The target is an N-acetyltransferase from Actinomycetota.

Target sequence: MSTDIHDNPGANRYEITDDGAPAGFAEYELSGDTIDFTHTEIDSAFGGRGLAKQLVAAALSDARRRHLAVLPHCTYVRKVIAEHPGEYLDLVPAAARAEFGLPAE

Starting binder: SIMRIYMRFQMRVMRLHMRFQRNIMQTMMRGESPETAMRMLRMEMNSYRKRLRDEVEDFRDDLEDEMDRRTGRGGHHRHRRRRNQ

In silico complex, binder last:
């Protein structure tokens, strides 16, 4: 099973393929040094394979590499951050964390 | 003003629709099988519906805040801005 995750800036989203088949995306809006994740979508035919978590993990890792602050307006992205705060919470500006129901630290 | 709130809403919906059309066009140009193209289109439509719903909610929240200001009481309704919740 081969998954590939890449940024598609022309469509403002990270995309995931599963064995070469397009399976989903994580949409964003980029503004300055802030990336606002707005919606995550995995096609139902690819459900139950852990692809959404892989996609979001890769997108958050790429945001860290690019020194971007993350706004998790997408509820799935927020869930991933809340489940792994030691790994991702520092990406979310401290002043914004309360808005998303995330811990202060 | 109410007009400014409405115009902002209209501009954001226009941007959303233009992105949707661009992404549909990208999907059609990829040369995928009809089945794959339909799946991708379905995902695009789901995203568009979600994002439009969020814009409508933000617009309604902005209007409520403005009406609260006009009644002299201020405070908004536990409102938070924006978003996709």
């Amino acid at each position: 099973m081969s998954t590939d995750i890449h940024d598609n800036p022309g469509a403002n989203r990270y995309e995931i393929t599963d064995d070469g088949a397009p399976a989903g995306f994580a949409e964003y809006e980029l503004s300055g040094d802030t990336i606002d994740f707005t919606h995550t979508e995995i096609d139902s035919a690819f459900g139950g394979r852990g692809l959404a978590k892989q996609l979001v993990a890769a997108a958050l890792s790429d945001a860290r590499r690019r020194h971007l602050a993350v706004l998790p307006h997408c509820t799935y992205v927020r869930k991933v951050i809340a489940e792994h705060p030691g790994e991702y919470l520092d990406l979310v500006p401290a002043a914004a964390r309360a808005e998303f129901g995330l811990p202060a630290e | 003003s109410i007009m400014r709130i409405y115009m902002r809403f209209q501009m954001r919906v226009m941007r959303l629709h233009m992105r949707f059309q661009r992404n549909i066009m990208q999907t059609m140009m990829r040369g995928e099988s009809p089945e794959t193209a339909m799946r991708m289109l379905r995902m695009e439509m789901n995203s568009y519906r979600k994002r439009l719903r969020d814009e409508v909610e933000d617009f309604r929240d902005d209007l409520e805040d403005e009406m609260d200001r006009r009644t002299g009481r201020g405070g908004h309704h536990r409102h938070r801005r924006r978003r996709n919740q």

All structures and binding effects here are computed, and only experiments could confirm them.

## Step 1: E32Q+R83Y

Two mutations are made to the starting binder, our first reference: E32Q+R83Y. The predicted outcome for binding is essentially no change. Loop position 32 has no lasting contact with the target either way, while position 83 trades packing against target His73 for Thr75. Several helix 2 contacts also shift, to no net benefit, so the reference stays.

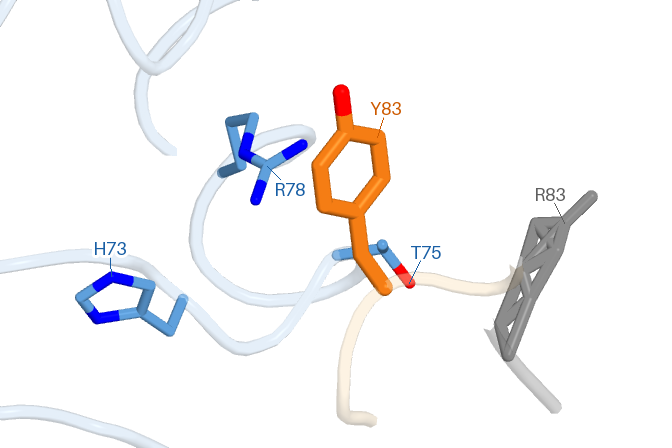
R83Y near target His73, Thr75 and Arg78, with the old binder overlaid on the new pose (old side chain gray, new orange, target residues blue). Each close-up shows one of several predicted models, with close polar atoms joined by dashes; a bond that most other predictions lack is treated as absent in the text.

## Step 2: N46Y

N46Y leaves the design a weaker binder in the prediction. Asn46, on helix 2, hydrogen bonds to target Glu41, whereas the variant has no reliable binding mode. An aromatic ring may be too bulky to replace that small amide.

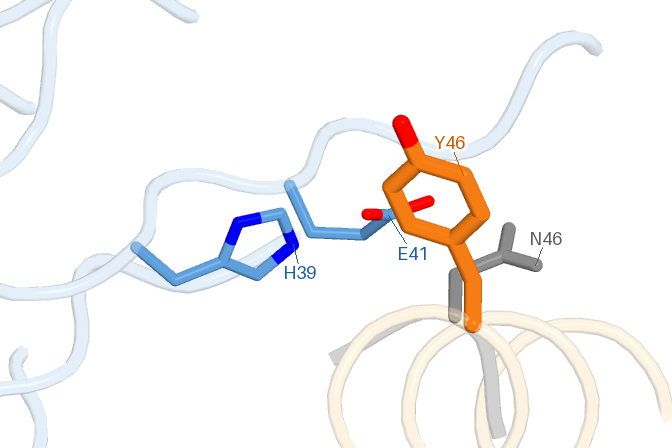
N46Y overlaid on the reference pose, beside target His39 and Glu41.

## Step 3: R51A

R51A is evaluated for its effect on binding, and the computed call is neutral. Arg51, on helix 2, forms salt bridges with target Glu27 and Glu29 and rests against Thr38 and His39. Alanine keeps only the His39 contact. The bridges apparently add little, perhaps because pairing charges also costs them their hydration.

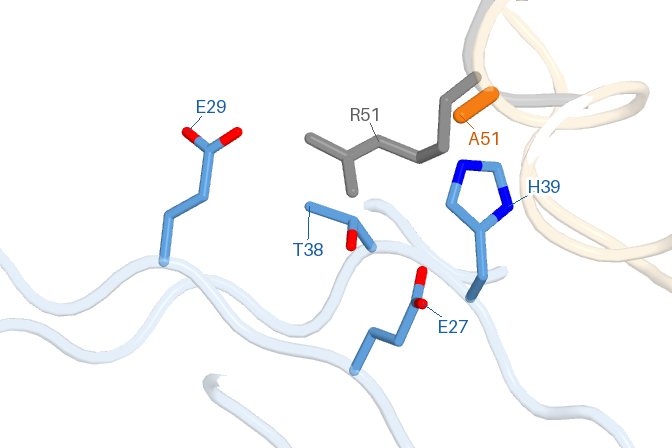
R51A with target Glu27, Glu29, Thr38 and His39.

## Step 4: M43F+S47H

Helix 2 receives M43F+S47H, and the predicted outcome is a decline. In the reference, Met43 lies against target Ala23, Phe25, Glu41 and Asp43, while Ser47 touches target Phe25 and hydrogen bonds to Glu27. The variant cannot be placed with confidence. Larger rings could crowd the target's strands, but either mutation might be responsible.

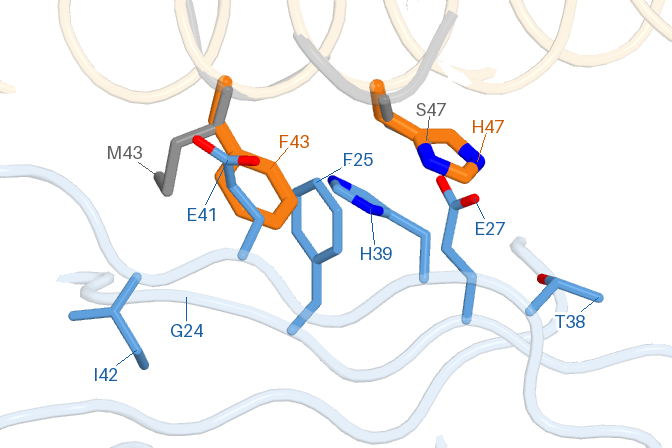
M43F+S47H overlaid on the reference pose, near target Phe25, Glu27, His39 and Glu41.

## Step 5: R30M

R30M is expected to make the design a weaker binder. Arg30, on helix 1, only grazes target Glu15 and Pro22, yet methionine gives no dependable complex. Such light contacts hardly explain the result, though lost attraction to target Glu15 may contribute.

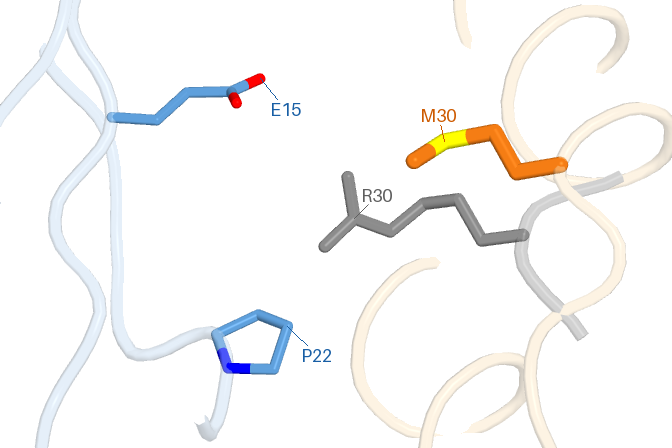
R30M beside target Glu15 and Pro22.

## Step 6: N23H

For N23H, the computed call on binding is neutral. Asn23, on helix 1, just brushes target Ala11 and Arg13. Histidine sits against Ala11 and hydrogen bonds to its backbone. Elsewhere, binder Gln26 gains a bond to the target Gly10 backbone and binder Arg83 leaves target His73. The extra bonds bring no advantage, and the start remains the reference.

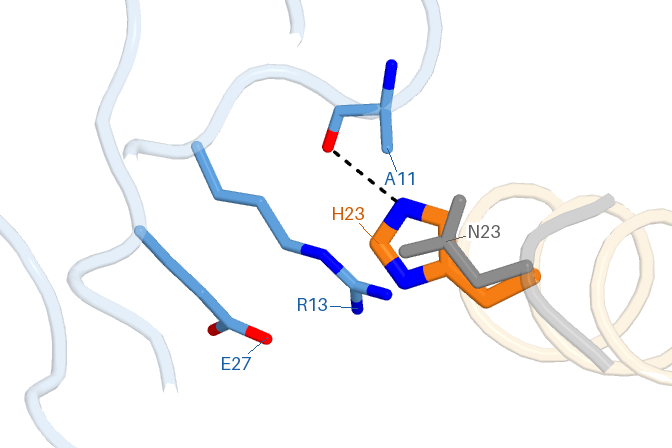
N23H with target Ala11, Arg13 and Glu27.

## Step 7: M43L

The binder receives M43L, and the modelled outcome is no real change. Leucine keeps methionine's contacts with target Phe25 and Asp43, loses Ala23 and Glu41, and adds Gly24. Another aliphatic side chain of similar size seems to serve equally well. Binder Ser47 also loses its hydrogen bond to target Glu27 as nearby contacts rearrange.

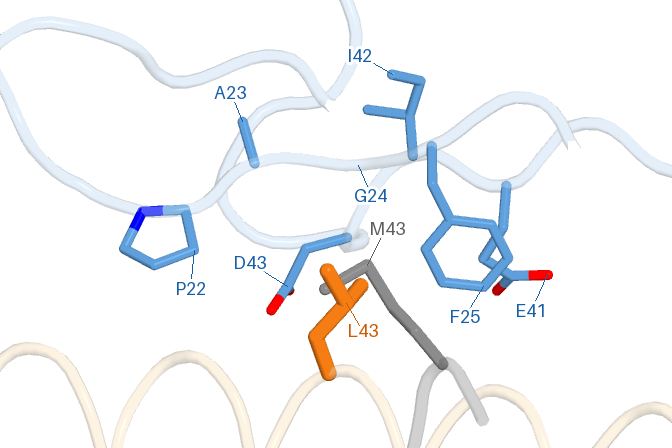
M43L among target Ala23, Gly24, Phe25, Glu41 and Asp43.

## Step 8: R51F

R51F leaves a binder predicted to be about equally good. Phenylalanine preserves the packing against target Thr38 and His39 but gives up the salt bridges to Glu27 and Glu29. Together with R51A, this suggests that position 51 is permissive in both charge and size.

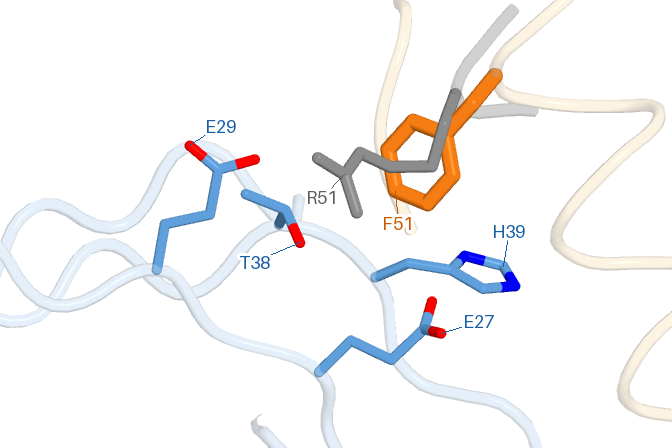
R51F with target Glu27, Glu29, Thr38 and His39.

## Step 9: E32N+E44R

E32N+E44R is evaluated, and the predicted effect is unfavorable. Binder Glu32 has no stable partner on the target, while Glu44, on helix 2, pairs with target Arg13 and lies near Glu27. No trustworthy pose emerges for the variant. Repulsion between the new arginine and target Arg13 is a plausible cause, although the mutations are not tested separately.

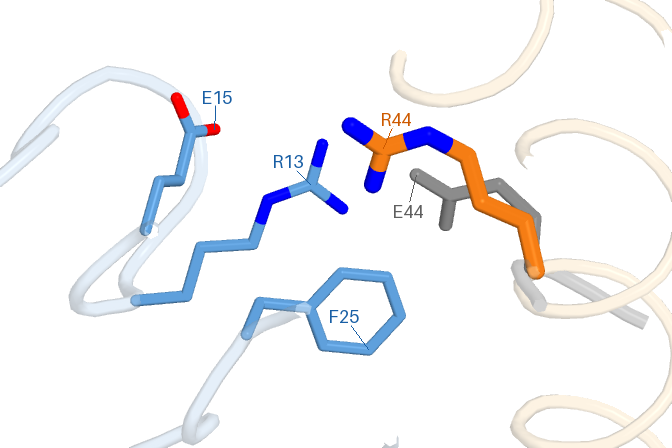
E44R overlaid on the reference pose, near target Arg13, Glu15 and Phe25.

## Step 10: S47A

One mutation is made on helix 2: S47A. The predicted outcome is a large improvement, and this variant becomes the reference. Alanine stays against target Phe25 and drops serine's hydrogen bond to Glu27. Binder Arg22 gains a bond to the target Ala11 backbone, while binder Arg51 loses its bridge to target Glu29.

A methyl group probably suits the aromatic ring better than a hydroxyl, which is costly to take out of water. Alanine also favors helix formation more than serine does.

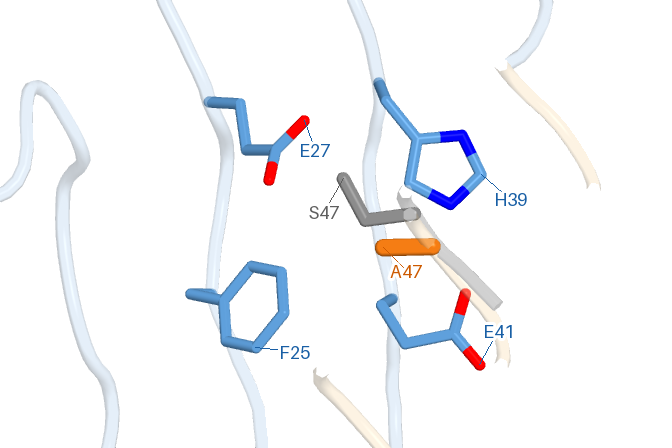
S47A with target Phe25, Glu27, His39 and Glu41.

## Step 11: M43F+N84G

M43F+N84G leaves a much weaker predicted binder than the new reference. Met43 normally lies against the target's strands, whereas Asn84, in the binder's tail, only skims target Arg78. The variant has no convincing placement. Both variants containing Phe43 fare worse, which points toward the ring being a poor fit, though neither isolates it.

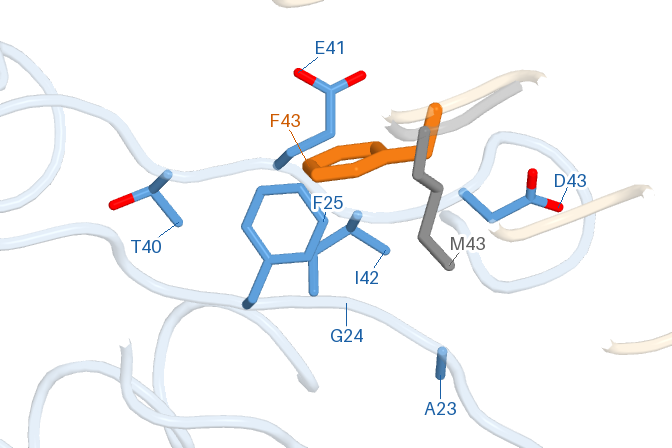
M43F overlaid on the reference pose, among target Ala23, Phe25, Glu41 and Asp43.

## Step 12: R19P

The computed call on R19P is unfavorable. Arg19, on helix 1, hydrogen bonds to the backbones of target Asn12 and Tyr28 and forms a salt bridge with Glu29. Proline holds none of these, and binder Arg22 loses its grip on target Ala11. Binder Arg51 regains target Glu29, but that does not compensate. Lacking a backbone NH, proline may also distort the helix.

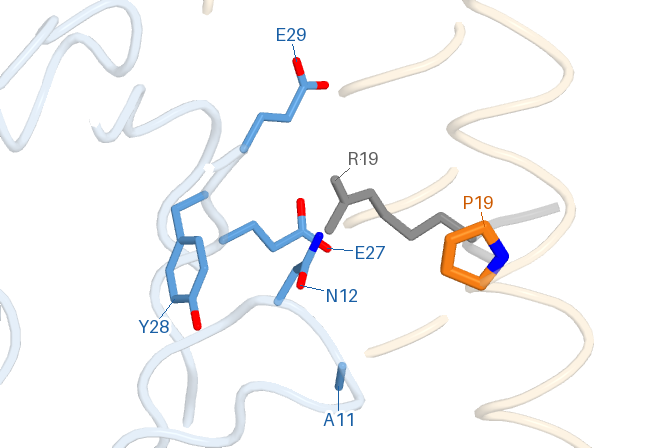
R19P near target Ala11, Asn12, Tyr28 and Glu29.

## Step 13: R22M+R30M

Helix 1 receives R22M+R30M, and the predicted outcome is a steep decline. In the reference, Arg22 hydrogen bonds to target Asn12 and the backbones of Gly10 and Ala11, and Arg30 now forms a salt bridge with target Glu15. Methionine can replace neither role, and the modelled complex becomes uncertain. Since R30M alone hurts the starting design, the share due to R22M is unclear.

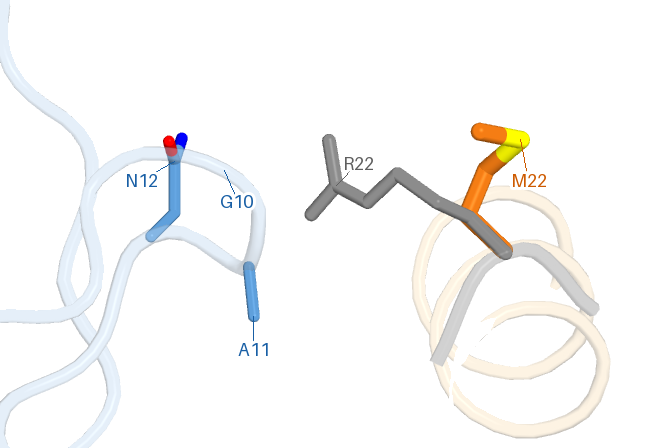
R22M beside target Gly10, Ala11 and Asn12.

## Step 14: R39M+K50L

R39M+K50L makes for a far weaker binder in the prediction. On helix 2, Arg39 pairs with target Asp43 and leans on Phe46, while Lys50 pairs with target Glu41 and leans on His39. The variant finds no reliable pose. Removing two positive charges opposite an acidic surface is the likely problem, but their contributions cannot be separated.

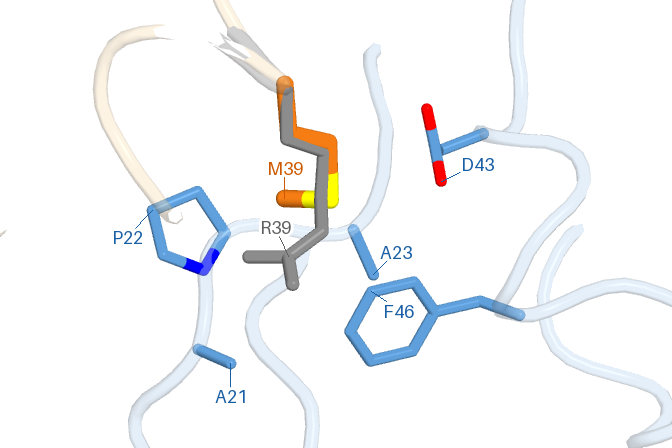
R39M overlaid on the reference pose, near target Pro22, Asp43 and Phe46.

## Step 15: E44T

E44T is evaluated, and the computed call is favorable, so it joins S47A in the reference. Glutamate's salt bridge to target Arg13 becomes a hydrogen bond from threonine. Binder Asn23 gains a bond to the target Ala11 backbone, and binder Arg39 and Met43 settle against target Pro22. Threonine probably helps by still engaging Arg13 while removing negative charge from the vicinity of an acidic surface.

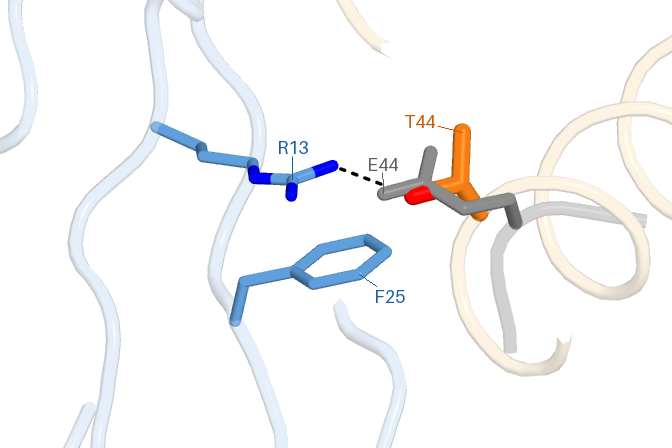
E44T with target Arg13 and Phe25.

## Step 16: N23E

The next mutation is N23E, and the modelled outcome for binding is a large decline. Asn23 now touches target Ala11 and bonds to its backbone. Glutamate instead forms a salt bridge with target Arg13, but also comes close to Glu27. That repulsion and the lost backbone bond likely outweigh the bridge. Histidine, tolerated in step 6, makes the backbone bond and carries no negative charge.

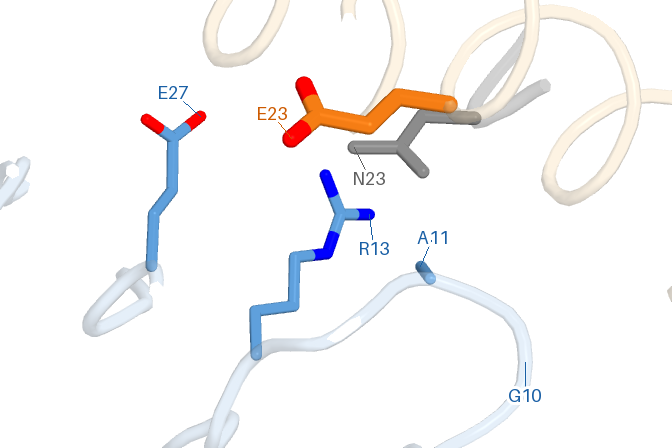
N23E among target Gly10, Ala11, Arg13 and Glu27.

## Step 17: T36N+N84Q

T36N+N84Q leaves a stronger predicted binder, and both mutations are carried forward. On helix 2, Asn36 retains threonine's contact with target Pro22 and adds a hydrogen bond to the Gly20 backbone. Position 84 goes from brushing target His39 and Thr75 to having no persistent contact. The new bond is a plausible explanation, but neither mutation is tested alone.

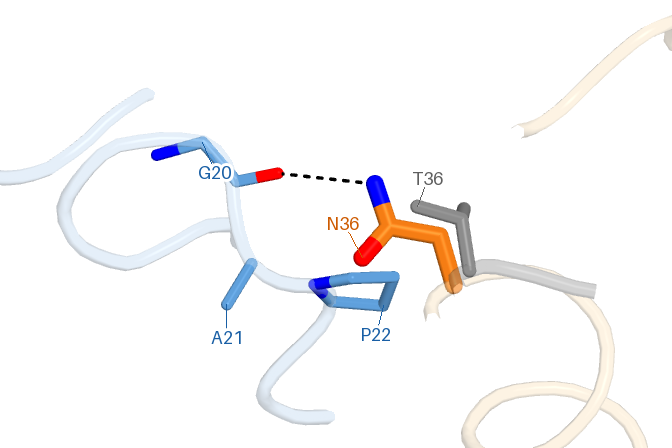
T36N beside target Gly20, Ala21 and Pro22.

## Step 18: R42G

R42G is evaluated, and the predicted effect is neutral, so the reference keeps Arg42. Glycine removes a salt bridge from helix 2 to target Asp43, while binder Met40 picks up contact with target Phe25. Either the bridge matters little or the new packing offsets its loss.

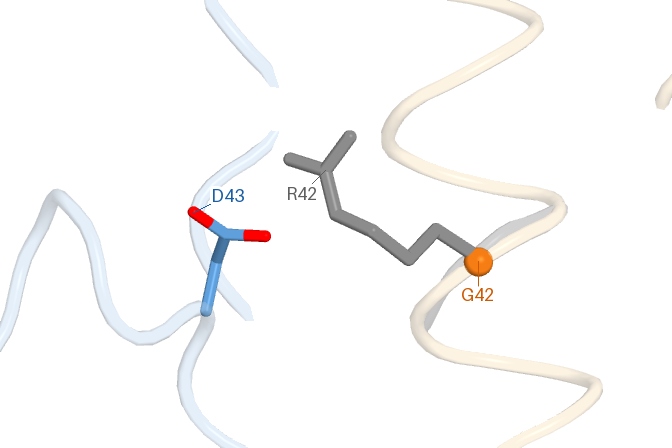
R42G beside target Asp43.

## The resulting design

The best design carries T36N+E44T+S47A+N84Q. It is predicted to bind far better than the start, with a confidently modelled interface.

Final binder: SIMRIYMRFQMRVMRLHMRFQRNIMQTMMRGESPENAMRMLRMTMNAYRKRLRDEVEDFRDDLEDEMDRRTGRGGHHRHRRRRQQ

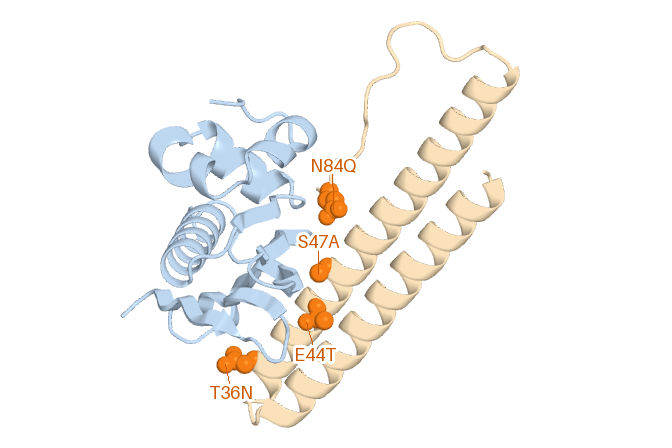
The final complex, with the target pale blue, the binder pale orange and side chains that differ from the start as orange spheres.

## What this target wants

On helix 2, the predictions favor compact, nonpolar side chains against the target's strands around Phe25: alanine at 47 and methionine or leucine at 43. They prefer neutral, polar threonine at 44, facing target Arg13. Asn36 reaches the target Gly20 backbone, though its benefit is seen only alongside Gln84.

Around that patch, they favor positive charges and hydrogen bond donors. On helix 1, Arg19, Arg22 and Asn23 engage the target around Ala11 and Asn12, with Arg19 and Arg30 pairing with target Glu29 and Glu15, respectively. Binder Arg39 and Lys50 are best kept, judging from their joint replacement, whereas the salt bridges from positions 42 and 51 appear dispensable.

The predictions argue against negative charge at binder positions 23 and 44, proline at 19, methionine at 30 and tyrosine at 46. Phe43, His47 and Arg44 also look risky in the binder, although that evidence comes only from paired mutations.